# Mutating a nanobody against a four helix bundle protein

The target, a four helix bundle protein from Cytophagales: MKLRHNFKNLMVWNKAVDMAVKVYQITSKFPNEEKFGMTSQMRRSSVSIPSNIAEGTARNSSKAFTNSLDISLGESFELETQTIIARRVGLLTQDDFESINHDIDEIQKMIIGFKSTVEQNPY

The starting nanobody binder, numbered sequentially rather than by an antibody scheme: EVQLVESGGRLVRTGGSLRLSCAASGFISSVPMVGWFRQAPGKEREVVAAIKTGSDKTWHADFVKGRFTISRDNAKNTVYLQMNSLKPEDTAVYYCAAFARRSRRTFGQYWGQGTQVTVSS

Predicted complex (target, then binder):
């Protein structure tokens, strides 16, 4: 019998939500010219990470769940790329860049570890 | 299209060491992550370690922490798994895999053929 995950209890989901909030706070400091540029793109990528984790918990098989985790992992690399660009063009301070990238690295590690757990308990 | 070939698997005694290699024949540096997986007979395949190809940042599963180390050689387009303090439960076929975008919404894994590691008492 498979127990359904409550995604709000997942550490990786909570960390990803916190990172998305941080991305909103940091990008609120971006110039208005970026409203439909890097501001919008970074916010979309950051929200997609926890969204795909949560969506995965509703899937009816471990394979479908791990596929959703892979999508979330892919979105984390997109955000990482965006932070590198934003740093190099001067939209992010070094401190903000390091803060977001620390979160990204931790979340990527957590997604990989959680994927391993899901694979070891198939349904 | 990347093609992955694992090598280095063999029979070793408990407590021994082994280094596995994953050679890429394509654009391995253009994929964001490469990982090592293993599958023991009758068990599901499980992730052992992963490395980000741009930064060389790594992750290792708890059951191998302190014993296995993933690394990469940019010049040789090769990813390694250094395996120390081997135990019989490490016996498995080891696979390397590239994580690459397969579609707009999916990230997929492209697998090598695997290399057998056997750890004897």
């Amino acid at each position: 019998m498979k127990l359904r995950h409550n995604f709000k209890n997942l550490m990786v989901w909570n960390k990803a939500v916190d990172m998305a909030v941080k991305v909103y706070q940091i990008t609120s400091k971006f110039p208005n010219e970026e409203k439909f540029g890097m501001t919008s793109q970074m916010r979309r990528s950051s929200v997609s990470i926890p969204s795909n984790i949560a969506e995965g918990t509703a899937r009816n098989s471990s394979k479908a769940f791990t596929n959703s985790l892979d999508i979330s992992l892919g979105e984390s690399f997109e955000l990482e790329t965006q932070t590198i660009i934003a740093r190099r063009v001067g939209l992010l301070t070094q401190d903000d860049f390091e803060s977001i990238n620390h979160d990204i690295d931790e979340i990527q590690k957590m997604i990989i570890g959680f994927k391993s757990t899901v694979e070891q308990n198939p349904y | 299209e990347v093609q992955l070939v694992e090598s280095g698997g063999r029979l070793v005694r408990t407590g021994g060491s082994l280094r596995l290699s994953c050679a890429a024949s394509g654009f391995i540096s253009s994929v964001p992550m490469v990982g090592w997986f293993r599958q023991a007979p009758g068990k599901e395949r499980e992730v052992v370690a992963a490395i980000k190809t741009g930064s060389d940042k790594t992750w290792h599963a708890d059951f191998v922490k302190g014993r296995f180390t993933i690394s990469r050689d940019n010049a040789k387009n090769t990813v390694y798994l250094q395996m120390n303090s081997l135990k019989p439960e490490d016996t498995a076929v080891y696979y390397c895999a590239a994580f690459a975008r397969r579609s707009r919404r999916t990230f997929g894994q492209y697998w090598g053929q695997g290399t057998q590691v056997t750890v004897s008492s």

All structures and binding effects described here were predicted by computation, not measured in experiments.

## 1. Positions 33 and 109

With isoleucine in place of Met33 and serine in place of Gln109, the binder ranked better, and both mutations were kept. Ile33 still lay against target Phe77 but lost methionine's contact with target Ile112. Gln109 had only grazed the target, whereas the shorter serine hydrogen-bonded to target Lys115 and Glu119. Binder Gln39 and Arg45 also gained hydrogen bonds to target Gln120 and Ser116, respectively. These polar contacts may explain the gain, though neither mutation was tested alone.

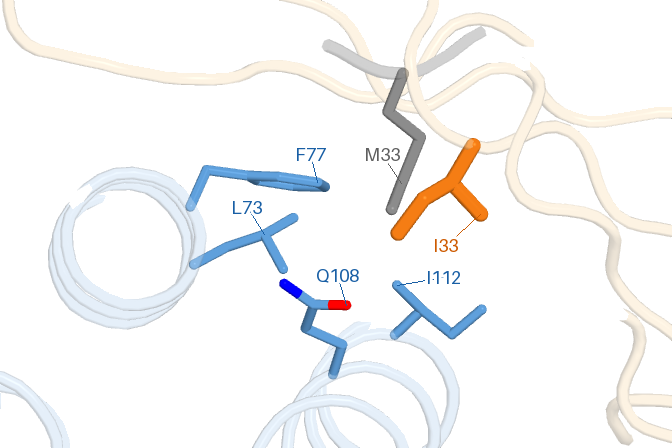
Isoleucine (orange) in place of Met33 (gray), with target Leu73, Phe77, Gln108 and Ile112 in blue. These views use one predicted model apiece and draw its polar contacts as dashes; only those that persist from model to model count as bonds in the text.

## 2. Position 99

Methionine in place of binder Phe99 was predicted to be strongly deleterious. This CDR3 ring had rested on target Ile112, and without it the binder could not be placed reliably. Methionine is also hydrophobic, so the ring's flat, rigid shape probably mattered.

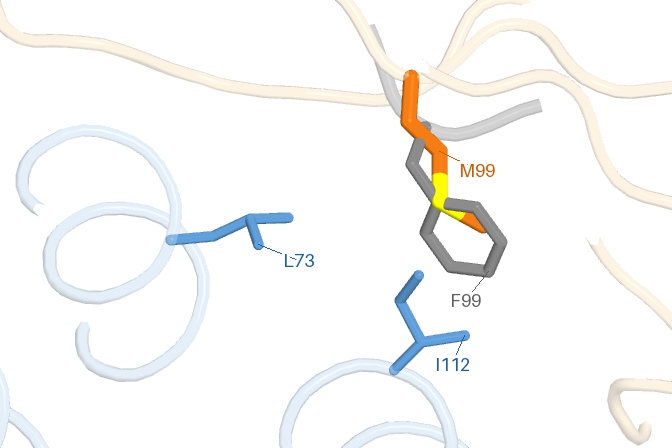
Methionine in place of Phe99, with target Leu73 and Ile112.

## 3. Position 52

Predicted affinity was far lower with glycine in place of binder Lys52. From CDR2, the lysine had formed salt bridges with target Glu80 and Asp105 and a hydrogen bond to target Gln108. Glycine offers this acidic patch no side chain, which likely explains why no convincing complex emerged.

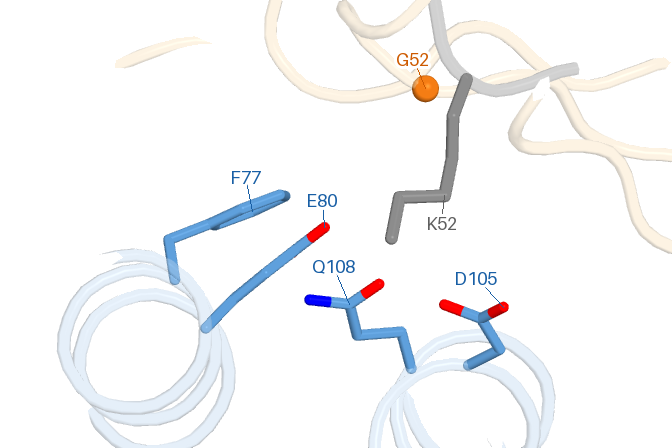
Glycine in place of Lys52, with target Glu80, Asp105 and Gln108.

## 4. Position 99

Tyrosine in place of binder Phe99 was predicted to be neutral and was not kept. It met target Ile112 as phenylalanine had, although binder Gln39 lost its hydrogen bond to target Gln120. Set beside methionine, this suggested that the site needed an aromatic ring and could tolerate an added hydroxyl.

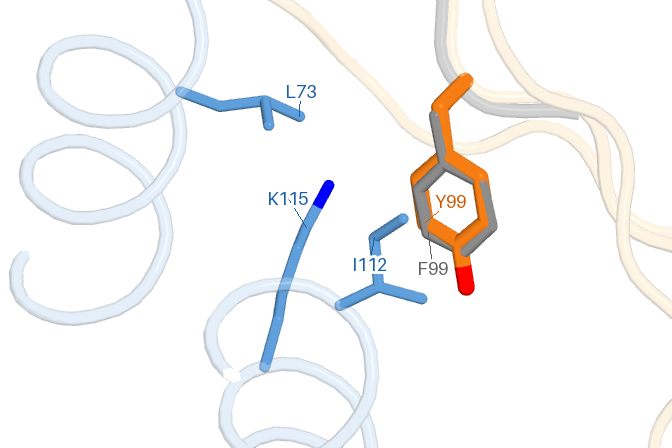
Tyrosine in place of Phe99, with target Leu73, Ile112 and Lys115.

## 5. Positions 52 and 99

A mutant with asparagine in place of Lys52 and glutamine in place of Phe99 ranked far worse than the best design so far, and its position on the target was uncertain. Neutral amides supply neither a charge for target Glu80 and Asp105 nor a ring for target Ile112. Either loss might have been enough.

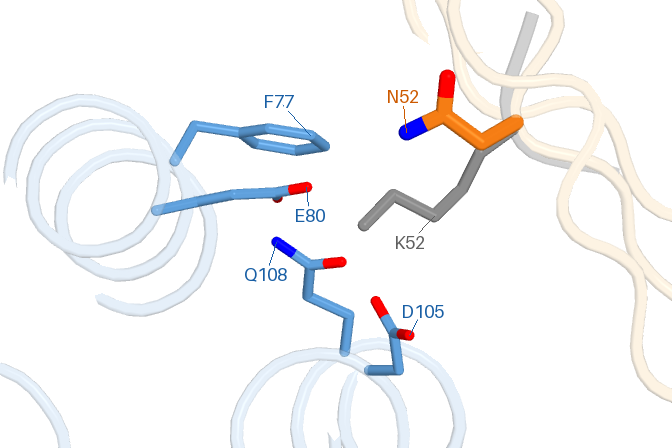
Asparagine in place of Lys52, overlaid on the earlier design's pose, with target Glu80, Asp105 and Gln108.

## 6. Positions 59 and 99

With glutamate in place of binder Trp59 and methionine in place of Phe99, the modelled interaction got much weaker, leaving no dependable structure. The CDR2 tryptophan had lain against target Asp105 and Lys109, and glutamate may have been repelled by that aspartate. However, Met99 alone had already been very damaging, so glutamate's share was unknown.

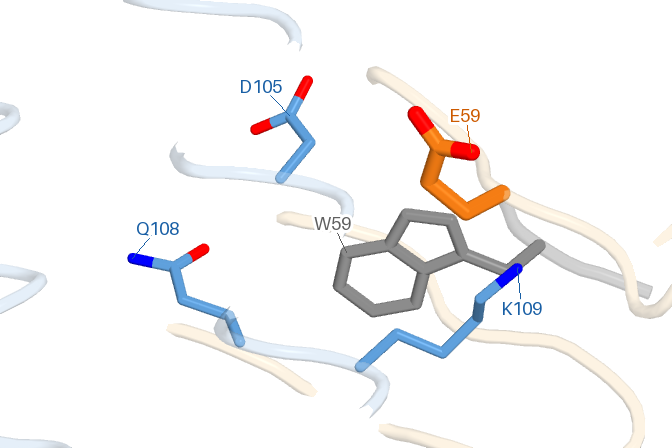
Glutamate in place of Trp59, with target Asp105, Gln108 and Lys109.

## 7. Positions 32 and 108

Glycine in place of binder Pro32 and aspartate in place of Gly108 together gave higher predicted affinity, making this the best design so far. The local contacts did not explain why: Gly32 in CDR1 gave up most of proline's contact with target Phe77, and Asp108 in CDR3 brought a like charge near target Asp70. The benefit may have arisen in the framework, where binder Phe37 now reached target Ile112 and binder Trp111 reached target Ser116.

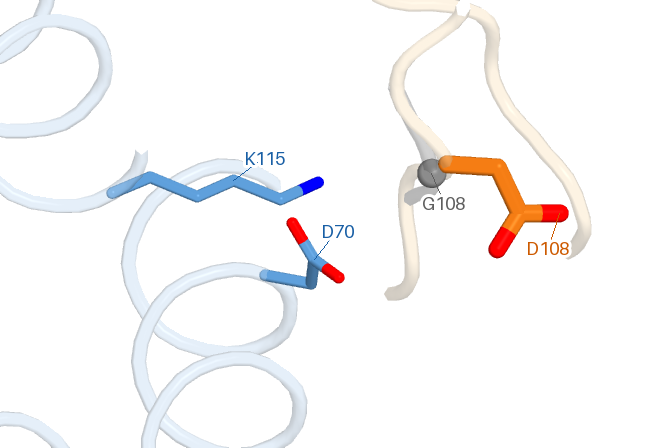
Aspartate in place of Gly108, with target Asp70 and Lys115.

## 8. Position 107

Histidine in place of binder Phe107 ranked far worse. The CDR3 phenylalanine had covered target Asp70, Leu73, Gly74 and Phe77, along one face of a helix. Histidine retained only Leu73 and Phe77, and binder Phe37 lost target Ile112. A helical glycine leaves a shallow hollow, which the smaller, more polar ring probably filled less well.

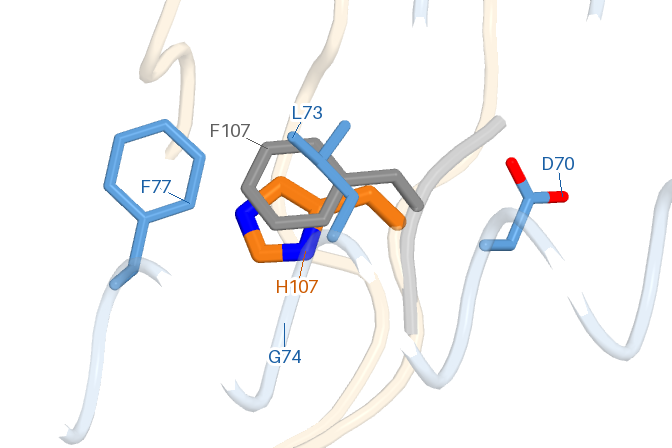
Histidine in place of Phe107, with target Asp70, Leu73, Gly74 and Phe77.

## 9. Position 108

Alanine in place of binder Asp108 was predicted to be beneficial and was carried forward. Alanine only brushed target Asp70 and Lys115, so the gain most likely came from removing the repulsion between the two aspartates. A pair of mutations that helps overall, as in mutant 7, can still include a residue worth replacing.

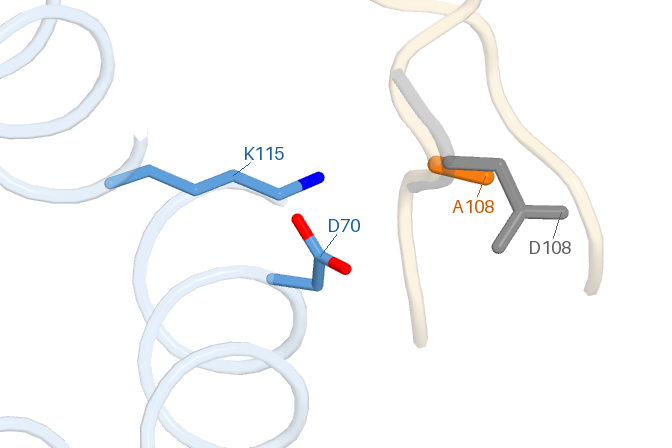
Alanine in place of Asp108, with target Asp70 and Lys115.

## 10. Position 52

The modelled interaction got far weaker with tyrosine in place of binder Lys52, and no clear binding arrangement was found. Tyrosine has bulk and can hydrogen-bond, but it cannot form salt bridges with target Glu80 and Asp105. Like the glycine result, this pointed to a need for positive charge.

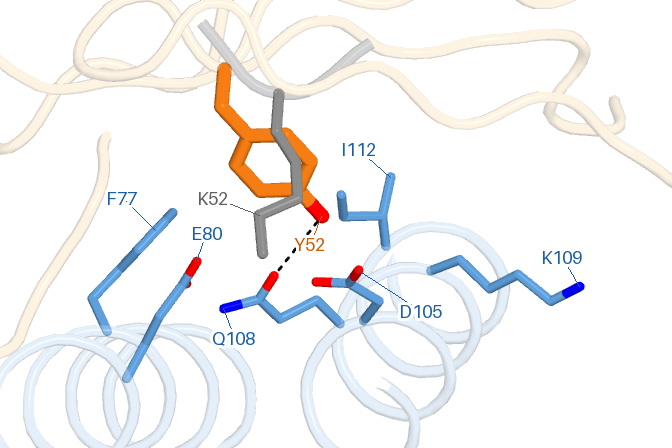
Tyrosine in place of Lys52, with target Phe77, Glu80, Asp105 and Gln108.

## 11. Positions 57 and 107

This mutant combined arginine in place of Lys57 with glycine in place of Phe107, and its predicted affinity was much lower. In CDR2, arginine preserved the salt bridge to target Asp105. Gly107, however, only skimmed target Asn67 and Asp70, whereas phenylalanine had covered target Leu73, Gly74 and Phe77 and shared a backbone hydrogen bond with Asp70.

Binder Ser109 and Trp111 also lost target Glu119 and Ser116, respectively. New contacts from binder Ile33, Phe99 and Arg101 apparently could not compensate.

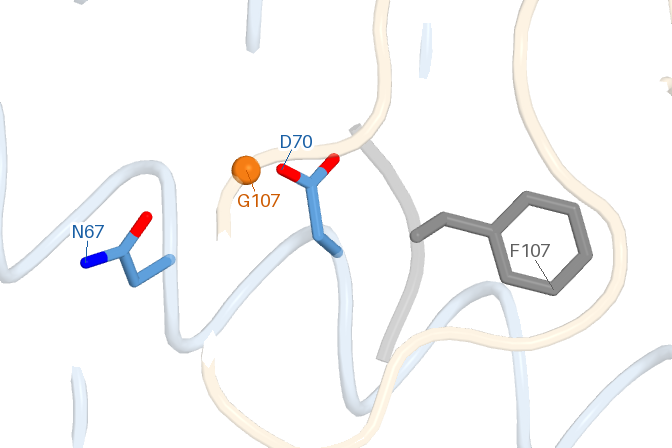
Glycine in place of Phe107, with the earlier binder overlaid on the new pose beside target Asn67 and Asp70.

## 12. Position 32

With asparagine in place of Gly32, the binder ranked worse. Asparagine made fuller contact with target Phe77, so the contacts did not account for the result. Perhaps CDR1 favored a backbone shape that glycine adopts more easily.

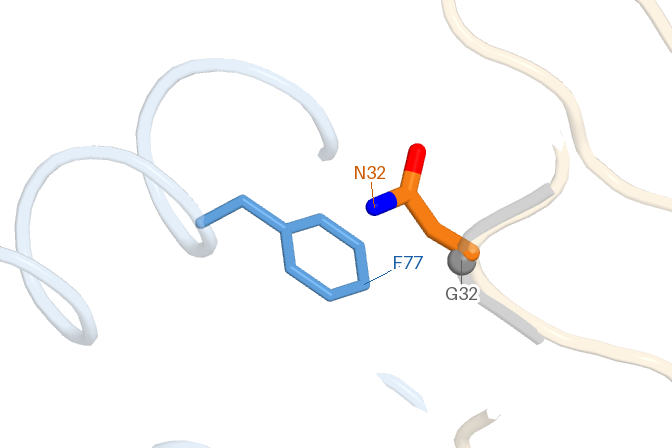
Asparagine in place of Gly32, with target Phe77.

## 13. Position 109

Lysine in place of binder Ser109 was predicted to be highly deleterious and yielded no trustworthy complex. The CDR3 serine had hydrogen-bonded to target Lys115 and Glu119. Lysine could in principle pair with that glutamate, but it was probably too long, or was repelled by the target's own lysine.

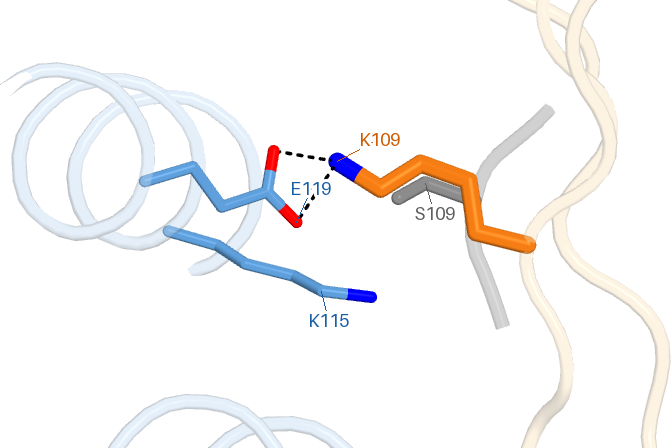
Lysine in place of Ser109, with target Lys115 and Glu119.

## 14. Position 106

Predicted affinity was essentially unchanged with serine in place of binder Thr106, so threonine stayed. It had made only glancing contact with target Asn67, Asp70 and Ile71, while serine settled against Ile71. Threonine's extra methyl group seemed to matter little at this CDR3 position.

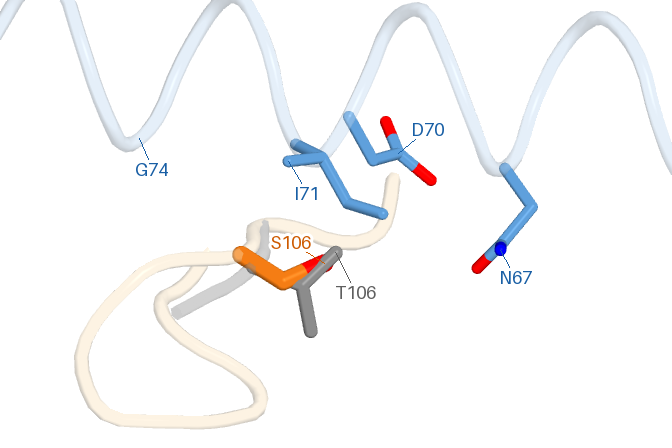
Serine in place of Thr106, with target Asn67, Asp70, Ile71 and Gly74.

## 15. Positions 33 and 108

Carrying valine in place of Ile33 and leucine in place of Ala108, this mutant ranked far worse and could not be positioned with confidence. In the best design so far, binder Ile33 touched both target Phe77 and Ile112. Valine may have been too short to span them, or leucine too bulky beside target Asp70 and Lys115; the two effects could not be separated.

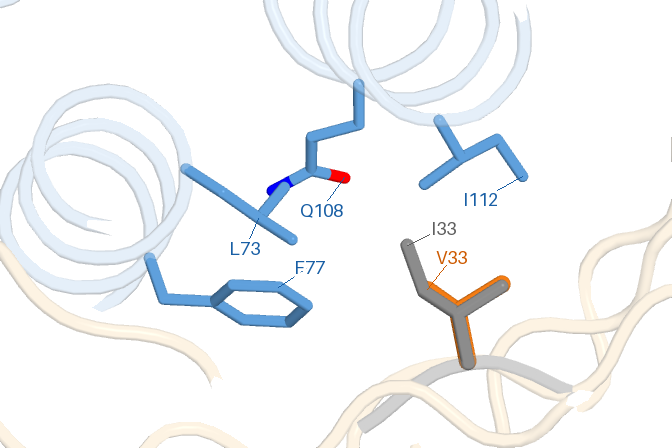
Valine in place of Ile33, overlaid on the earlier design's pose, with target Leu73, Phe77, Gln108 and Ile112.

## 16. Position 107

On its own, glycine in place of binder Phe107 made the modelled interaction weaker. Glycine held no lasting contact, giving up target Asp70, Leu73, Gly74 and Phe77. Binder Arg101 reached target Phe77 and binder Ile33 reached target Gln108, but binder Ser109 and Trp111 again lost target Glu119 and Ser116. Mutant 11 had fallen further, suggesting that its Arg57 added a cost despite keeping the salt bridge.

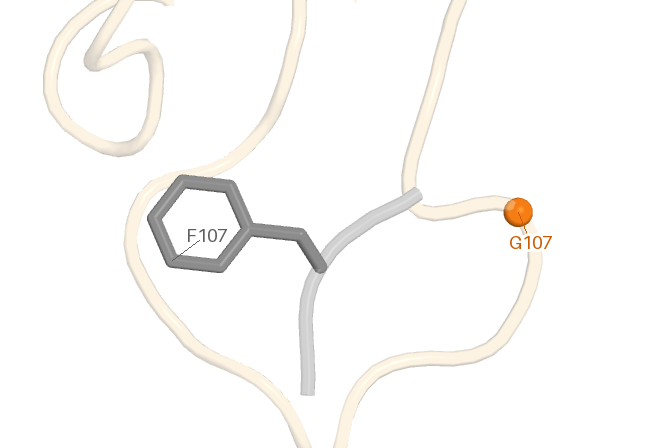
Glycine in place of Phe107, with the earlier binder overlaid on the new pose.

## What this target wants from a binder

Mutant 9 was the best overall and ranked far better than the start, with a confidently predicted interface. It carried glycine in place of Pro32, isoleucine in place of Met33, alanine in place of Gly108 and serine in place of Gln109.

Its sequence: EVQLVESGGRLVRTGGSLRLSCAASGFISSVGIVGWFRQAPGKEREVVAAIKTGSDKTWHADFVKGRFTISRDNAKNTVYLQMNSLKPEDTAVYYCAAFARRSRRTFASYWGQGTQVTVSS

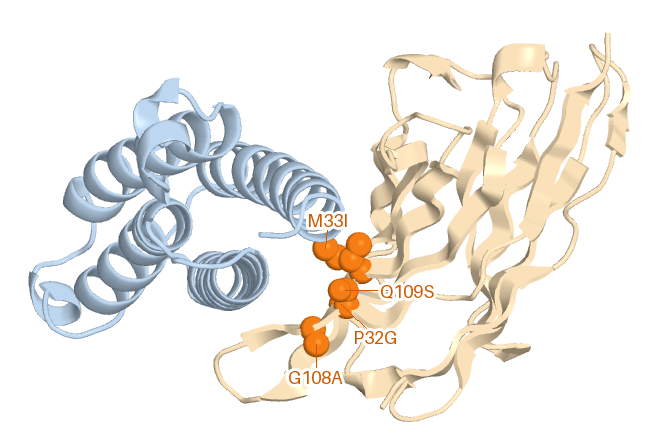
The final complex, with the target pale blue, the binder pale orange and side chains that differ from the start as orange spheres.

The predictions favored a hydrophobic center: binder Phe107 over target Leu73, Gly74 and Phe77, and phenylalanine or tyrosine at binder position 99 against target Ile112, with binder Ile33 and Phe37 alongside. Around it, they favored binder Lys52 facing target Glu80 and Asp105, and a small hydrogen-bonding residue, serine, at binder position 109. Binder Lys57, Trp59, Gln39, Arg45 and Trp111 completed the interface, though none was mutated alone.

Small residues did best at binder positions 32 and 108, where glycine outranked asparagine and alanine outranked aspartate. The predictions argued against removing the binder's charge at 52, losing its ring at 99, shrinking its Phe107, putting lysine at 109, or setting an acidic side chain beside target Asp70.